Researcher: The target is a bacterial UDP-glucose/GDP-mannose dehydrogenase C-terminal domain-containing protein, and the binder is a nanobody.

Target: MPRHVIGLIQDGLNEYEKAIKGSKILIIGVAYKPDIDDIRESPALDIIGLLKRKGADVVYHDPYIPQLIVEETFEMECVIDLNGAVSDADCVVIVTNHSNYDYEAILAASKCIVDTRNALGQLGRNNPKVFRL

Starting nanobody: EVQLQESGGGLVQAGGSLRLSCAASGRTDSIYSMGWFRQAPGKEREFVAEIYLSRGTTYYADSVKGRFTISRDNAKNTVYLQMNSLKPEDTAVYYCAALAFIGPAEIYWGQGTQVTVSS

Here is the predicted structure of the unmutated complex.
């Protein structure tokens, strides 16, 4: 599943002639399940690790996870400015579909967006910015 | 709850400096980062700077890099924004913000302090 998500990120960035290396990538949701504060076995950890090794500039937001460490190497903290991070990202990646996000606003401000949970639902249908599954 | 009190705003000539302060009170143990946003007349509020309180990692908007420095004093639950080489474009109300995890993450805002840079 994480490798599949990396492929979707590459597809999204390719539409803008960008490589993963040097791209700004925002991970939205890192908890294992929606609306909980448990990160154990979250696919977000593997996705972040792969992206960091490919040289991406990765940041995240999660309303339940204030900080995290990937592979005891990549220490990260939840960004304060979600809206600014969405606008700045070359690719936004939804990994955990927490119910307290404003997905319409996130989609509108995104350059391209990878949706791994169908969090966008009907908002993501027939939208050229959206890459899913 | 978290309360934030800004100070240090004012009027300054272009090329000058100001130092803003923001003191946090209330549930300060729940605060993971603090920062500054600003809002110029007729514009939306925009990010300026953030500091993570545990490790001191800092982030800046491109428009202020090299001119502004955010710092912290964890013993006083206070962050500072040193603003150097000020330009008329920096004129705005500056808001302190804190990201706290009491339940789900929430941003707490100060009342704002006016910074005016005259040409």
């Amino acid at each position: 599943m994480p490798r599949h998500v990396i492929g979707l990120i590459q597809d999204g960035l390719n539409e803008y002639e960008k490589a993963i290396k040097g791209s700004k990538i925002l991970i939205i949701g890192v908890a294992y399940k929606p609306d909980i504060d448990d990160i154990r076995e979250s696919p977000a950890l593997d996705i972040i690790g792969l992206l960091k090794r490919k040289g991406a500039d990765v940041v995240y937001h999660d309303p339940y996870i204030p900080q995290l460490i990937v592979e005891e190497t990549f220490e990260m903290e939840c960004v304060i400015d979600l809206n600014g991070a969405v606008s700045d990202a070359d690719c936004v990646v939804i990994v955990t579909n927490h119910s307290n996000y404003d997905y319409e606003a996130i989609l509108a401000a995104s350059k391209c967006i990878v949706d791994t949970r169908n969090a966008l639902g009907q908002l993501g249908r027939n939208n050229p910015k959206v890459f899913r599954l | 709850e978290v309360q934030l009190q800004e100070s240090g705003g004012g009027l300054v000539q272009a090329g000058g400096s100001l130092r803003l302060s923001c003191a946090a009170s209330g549930r300060t143990d729940s605060i993971y980062s603090m920062g500054w946003f600003r809002q110029a007349p007729g514009k939306e509020r925009e990010f300026v700077a953030e500091i993570y309180l545990s490790r001191g990692t800092t982030y800046y908007a491109d428009s202020v890099k090299g001119r502004f420095t955010i710092s912290r004093d964890n013993a006083k639950n206070t962050v500072y924004l040193q603003m150097n080489s000020l330009k008329p474009e920096d004129t705005a109300v500056y808001y302190c913000a804190a990201l706290a995890f009491i339940g789900p993450a929430e941003i707490y805002w100060g009342q704002g302090t006016q910074v005016t840079v005259s040409s």

How does it sit?

Modeller: Every structure and binding effect here is computed, not measured. Numbering runs sequentially along each chain, with no antibody scheme.

In CDR3, Phe101 lies against the target's Pro63-to-Pro66 loop and Cys78. Pro104 rests on target Tyr64, and Ala105 makes a backbone hydrogen bond with target Pro63. CDR1's Tyr32 meets target Pro66.

Target Ile80 is surrounded by the binder's Phe37, Phe47, Glu50, Leu99 and Ile107. In CDR2, Tyr52 hydrogen-bonds to the target's Cys78 backbone, while Arg55 forms salt bridges with target Glu75 and Glu77.

Researcher: What does Phe101→Tyr do to that contact with the target's loop and Cys78?

Modeller: It brings a large predicted loss, with no reliable placement of the nanobody. Tyrosine adds only a hydroxyl, so the site probably lacks room or a partner for a polar group.

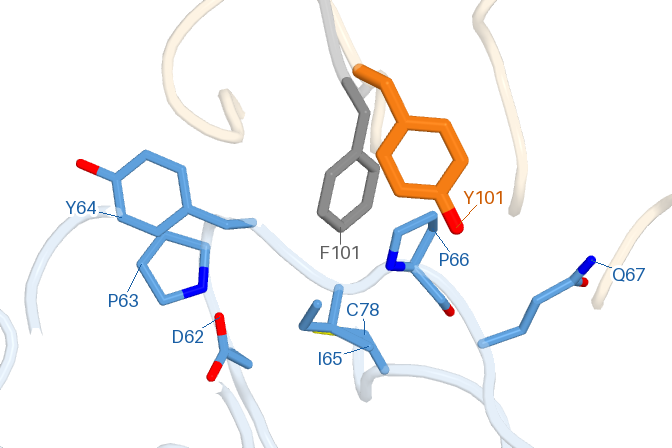
Phe101→Tyr is overlaid on the earlier pose near target Pro63 to Pro66 and Cys78, with the old side chain gray, the new one orange and target residues blue. Only one of the repeated predictions is pictured each time, with dashes for its possible hydrogen bonds; the text follows the consensus of the predictions, so the two can differ.

Researcher: Take Arg55→Ala with Leu99→Phe. The arginine pairs with target Glu75 and Glu77, and the leucine touches target Cys78 and Ile80.

Modeller: That variant is a much poorer predicted binder, and its position is uncertain. Removing the charge or crowding the leucine's space could each be responsible.

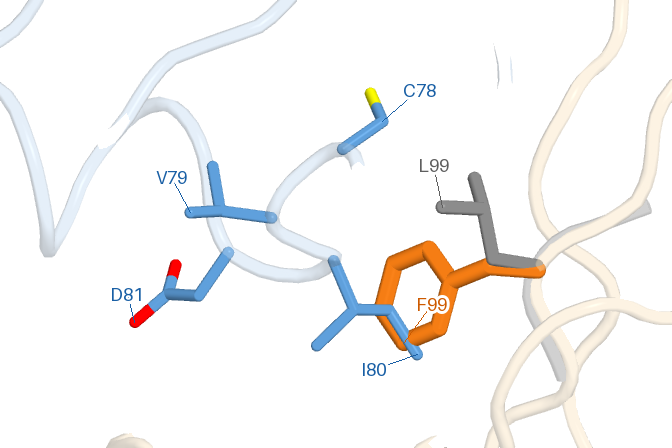
Leu99→Phe is overlaid on the earlier pose beside target Cys78 to Asp81.

Researcher: And Leu99→Ile with Phe101→Ser? Both original side chains meet target Cys78, from the Ile80 side and the loop side respectively.

Modeller: Predicted binding is far weaker, without a dependable pose. Serine gives up the ring's broad nonpolar surface, a plausible cause, though isoleucine's different branching may contribute.

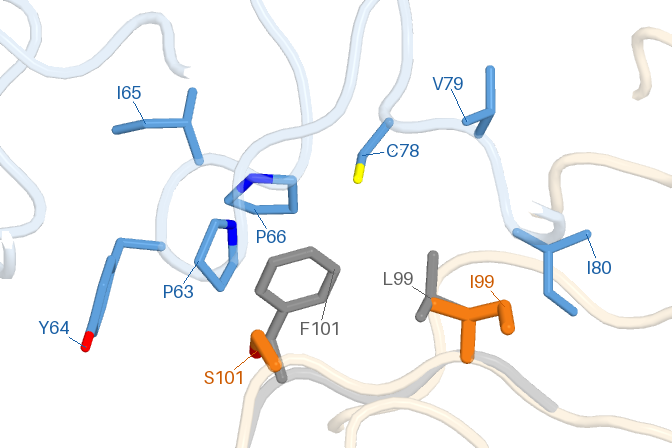
Phe101→Ser and Leu99→Ile are overlaid on the earlier pose near target Pro63 to Pro66, Cys78 and Ile80.

Researcher: Pro104 rests on target Tyr64. How does Pro104→Glu fare?

Modeller: It is a predicted loss. Glutamate keeps the Tyr64 contact and adds a hydrogen bond to target Asn100. That bond may not repay the cost of drawing a charge out of water beside an aromatic ring.

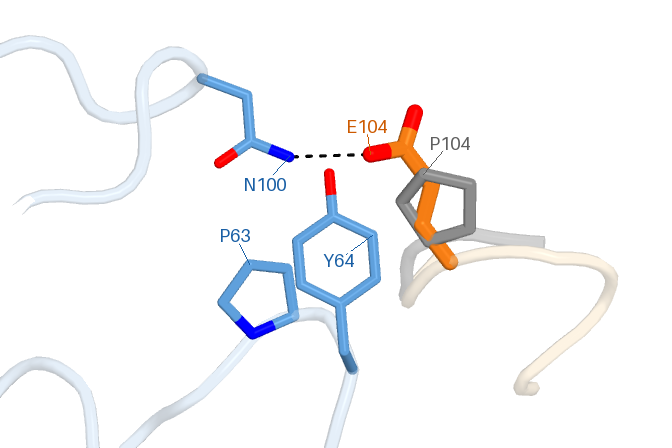
Pro104→Glu is shown with target Pro63, Tyr64 and Asn100.

Researcher: Consider Ser54→Arg with Glu106→Gln. The serine, in CDR2, grazes target Gln67, and the glutamate, in CDR3, has no lasting contact.

Modeller: This is a better predicted binder and becomes the incumbent, the design that mutations now build on. Arg54 hydrogen-bonds to target Gln67, while Gln106 makes no consistent contact. Both mutations make the binder more positive, which may suit this acidic surface, but neither can be credited alone.

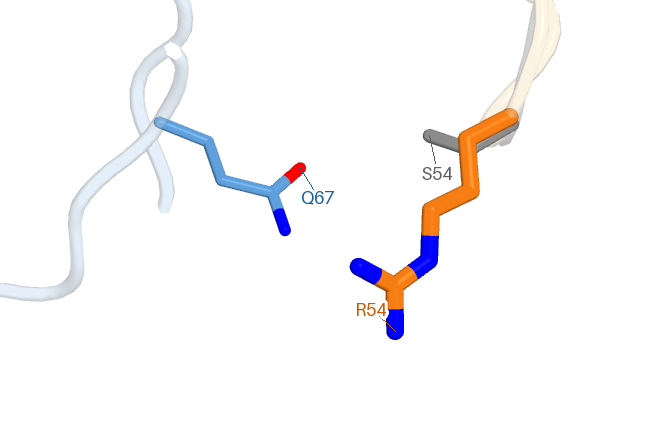
Ser54→Arg is shown with target Gln67.

Researcher: Ser33 in CDR1 and Ala97 in CDR3 each just brush target Ile80. What about Ser33→Asn with Ala97→Met?

Modeller: Predicted binding weakens sharply, and no pose is trustworthy. Both replacements are larger, so one or both may crowd the space around Ile80.

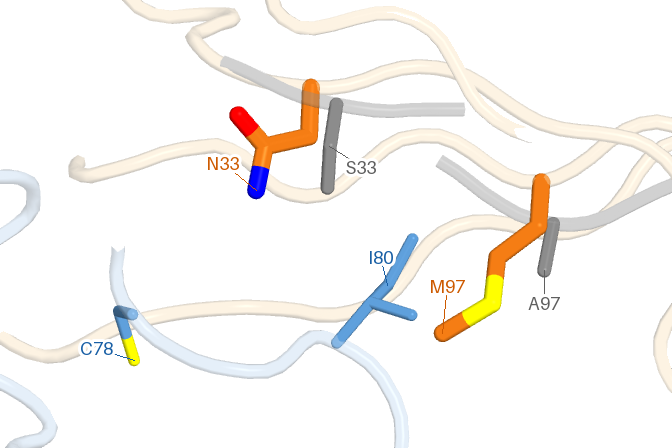
Ser33→Asn and Ala97→Met are shown with target Cys78 and Ile80.

Researcher: In the incumbent, Tyr52 lies against target Glu77. What comes of Tyr52→Phe?

Modeller: A predicted gain, and it is carried forward alongside Arg54 and Gln106. Phe52 touches both Glu77 and Cys78 of the target. Without the hydroxyl, the ring probably settles more comfortably against that strand and the adjoining loop.

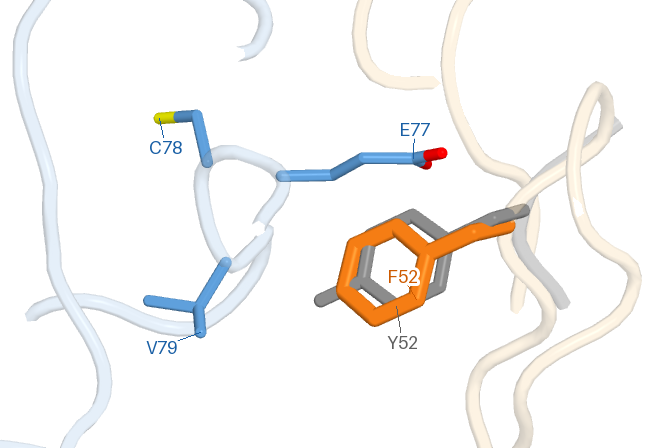
Tyr52→Phe is shown with target Glu77, Cys78 and Val79.

Researcher: Then Phe52→Met, replacing the ring that covers target Glu77 and Cys78?

Modeller: Predicted binding is essentially unchanged, so Phe52 stays. Methionine keeps target Glu77 and touches Val79 instead of Cys78. A sizeable nonpolar side chain seems sufficient, aromatic or not.

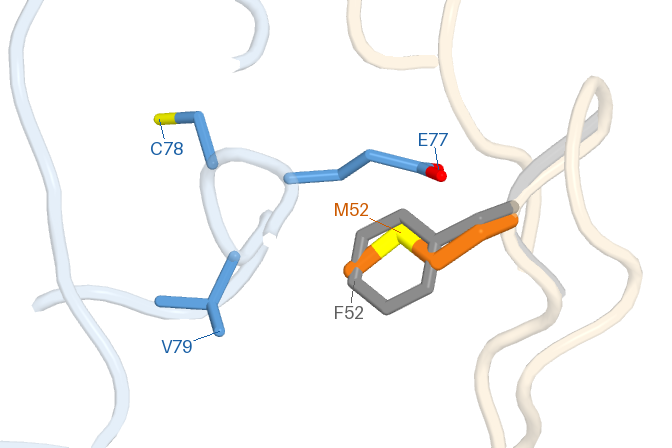
Phe52→Met is shown with target Glu77, Cys78 and Val79.

Researcher: How does Phe101→His compare, where phenylalanine spans target Pro63 to Pro66 and Cys78?

Modeller: It is a far poorer predicted binder. Histidine hydrogen-bonds to the target's Asp62 backbone and keeps Tyr64, Pro66 and Cys78, but loses Pro63 and Ile65. Elsewhere, binder Tyr32 and Arg54 engage target Gln67, and Arg54 pairs with target Glu75. These additions don't compensate. Taken with the tyrosine result, this suggests the site prefers a wholly nonpolar ring.

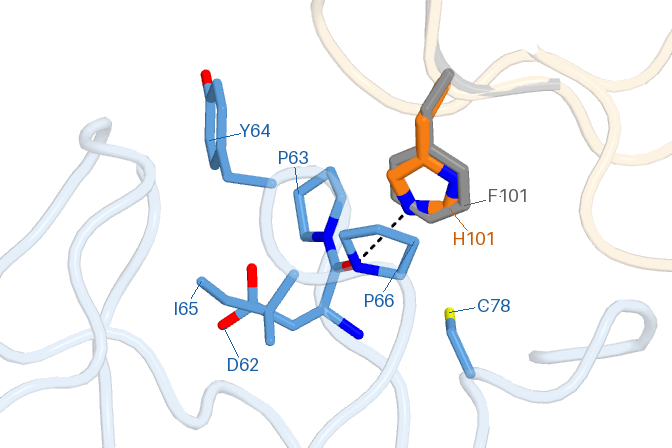
Phe101→His is shown with target Asp62 to Pro66 and Cys78.

Researcher: What happens with Phe52→Asn, at the contact with target Glu77 and Cys78?

Modeller: The predicted loss is large. Asparagine touches only Glu77. The binder's Ser33, Arg55 and Tyr59 pick up contacts with target Ile80, Gln67 and Glu77 respectively, but Phe47 leaves target Asp81 and Glu50 loses its bond to the Ile80 backbone. A small polar residue apparently lets the interface shift.

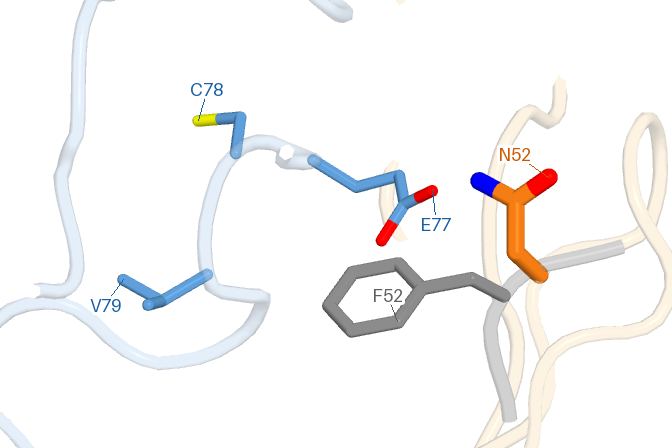
Phe52→Asn is shown with target Glu77, Cys78 and Val79.

Researcher: Suppose Pro104→Ile replaces the proline on target Tyr64.

Modeller: Predicted binding holds about level, and the incumbent stays. Isoleucine touches target Pro63 as well as Tyr64, and binder Asp62 gains a salt bridge with target Lys24. Proline's rigidity seems dispensable when the replacement is nonpolar, though the extra contacts bring no clear benefit.

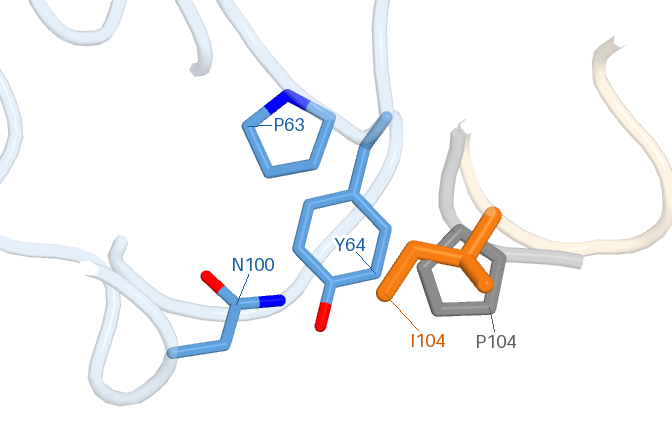
Pro104→Ile is shown with target Pro63, Tyr64 and Asn100.

Researcher: Now Leu53→Tyr with Ala105→Ile. Leu53, in CDR2, has no regular partner, while Ala105 touches target Pro63 and bonds to its backbone.

Modeller: Predicted binding is much weaker, with no settled pose. A branched side chain at 105 could push the backbones apart, although Tyr53 may also matter.

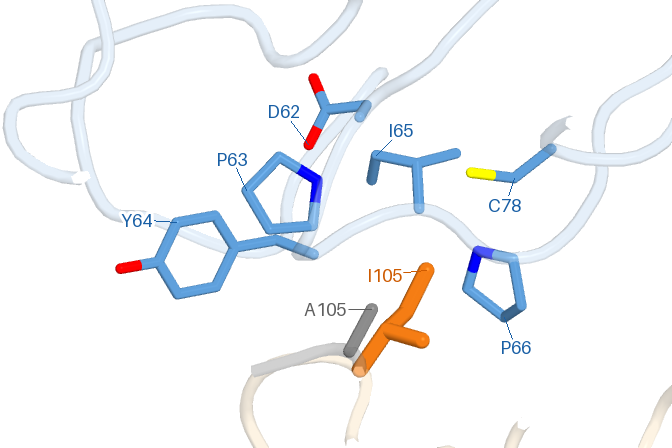
Ala105→Ile is shown with target Asp62 to Pro66 and Cys78.

Researcher: And Leu53→Tyr with Ala105→Phe, changing the same unengaged leucine and the alanine against target Pro63?

Modeller: Again a large predicted loss, with uncertain placement. That fits limited room at 105, but both variants contain Tyr53, so the alanine's importance remains an inference.

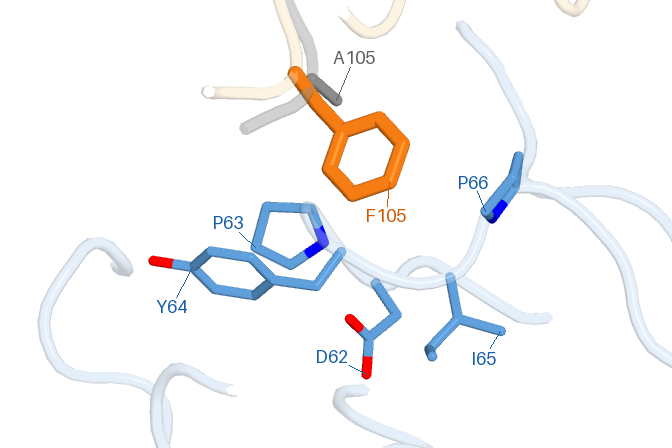
Ala105→Phe is overlaid on the earlier pose near target Asp62 to Pro66.

Researcher: What of Phe52→Pro with Tyr59→Gly? Phe52 covers target Glu77 and Cys78, and binder Tyr59, also in CDR2, skims target Val59.

Modeller: The result is a much poorer predicted binder. Pro52 retains only Glu77, and Gly59 has no persistent contact. Binder Tyr32 gains target Gln67 and Glu77, and Ser33 gains Ile80, while Phe47 loses target Asp81. Lost nonpolar surface or a disturbed CDR2 backbone could explain it, with either mutation involved.

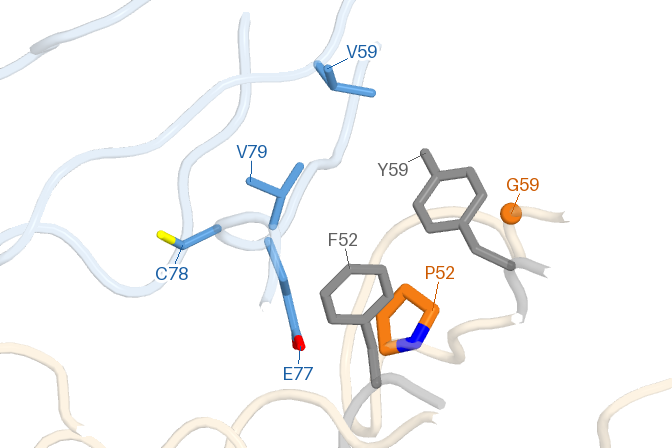
Phe52→Pro and Tyr59→Gly are shown with target Val59 and Glu77 to Val79.

Researcher: Take Glu50→Phe with Pro104→Glu. Glu50 touches target Ile80 and hydrogen-bonds to its backbone, and Pro104 sits on target Tyr64.

Modeller: Predicted binding falls steeply, and no convincing pose emerges. Glu104 is unfavorable alone in the starting design, but less severely. That suggests Phe50 adds harm, perhaps because it is bulky and its ring cannot supply that hydrogen bond.

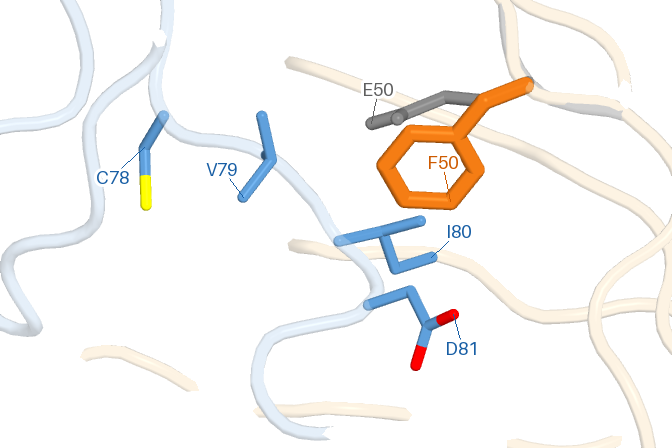
Glu50→Phe is overlaid on the earlier pose beside target Cys78 to Asp81.

Researcher: How about Ala97→Tyr with Pro104→Trp, where the alanine lightly touches target Ile80 and the proline meets target Tyr64?

Modeller: It is a heavy predicted loss, with the nanobody's position unresolved. Either large ring might clash. Both variants enlarging Ala97 fare badly, but each carries another mutation.

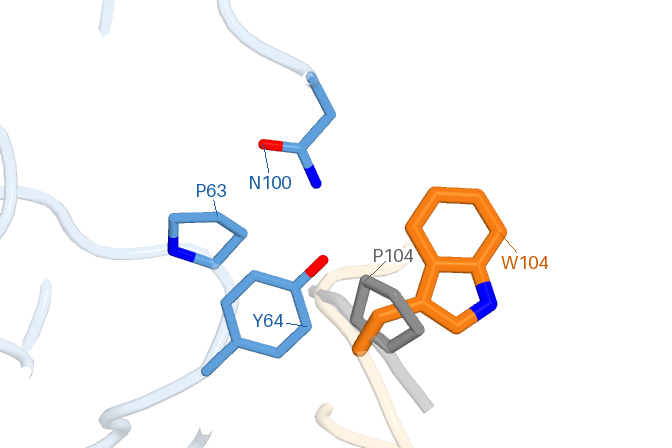
Pro104→Trp is overlaid on the earlier pose near target Pro63, Tyr64 and Asn100.

Researcher: Which design comes out best overall?

Modeller: The incumbent with Tyr52→Phe, Ser54→Arg and Glu106→Gln. It is a far better predicted binder than the start, with a confidently modelled interface. Arg55 keeps its salt bridge to target Glu75, but Arg54's bond to Gln67 is not a steady feature here, so that bond is a doubtful explanation for the gain.

Final nanobody: EVQLQESGGGLVQAGGSLRLSCAASGRTDSIYSMGWFRQAPGKEREFVAEIFLRRGTTYYADSVKGRFTISRDNAKNTVYLQMNSLKPEDTAVYYCAALAFIGPAQIYWGQGTQVTVSS

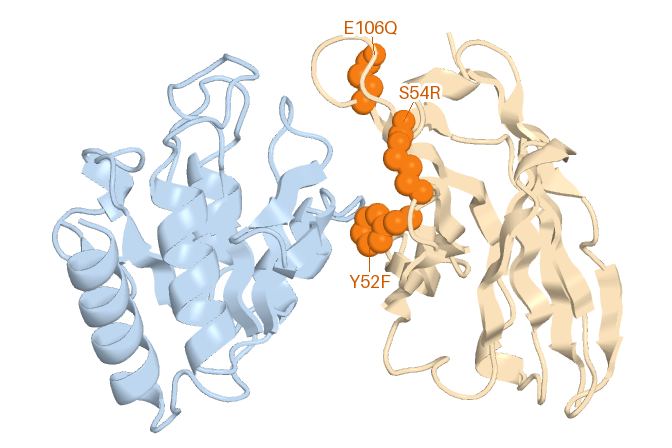
The final complex is shown with the target pale blue, the binder pale orange and side chains differing from the start as orange spheres.

Researcher: So what does this target want from a binder?

Modeller: The predictions favor nonpolar cover over two neighboring patches. The target's Pro63-to-Pro66 loop and Cys78 are best served by Phe101, flanked by Tyr32 and by proline or isoleucine at 104. Target Ile80 and Asp81 are covered by Phe37, Phe47, Leu99 and Ile107 between them. Position 52 does best with phenylalanine or methionine against target Glu77.

The favored design also keeps Glu50 and Ala105 bonded to the target's backbone, places Arg55 by target Glu75, and carries Arg54 and Gln106 as a pair.

The predictions argue against polar groups at 52 and 101 and glutamate at 104, even where new hydrogen bonds form. More tentatively, since the evidence comes from paired mutations, they discourage added bulk at 33, 50, 97, 99 and 105.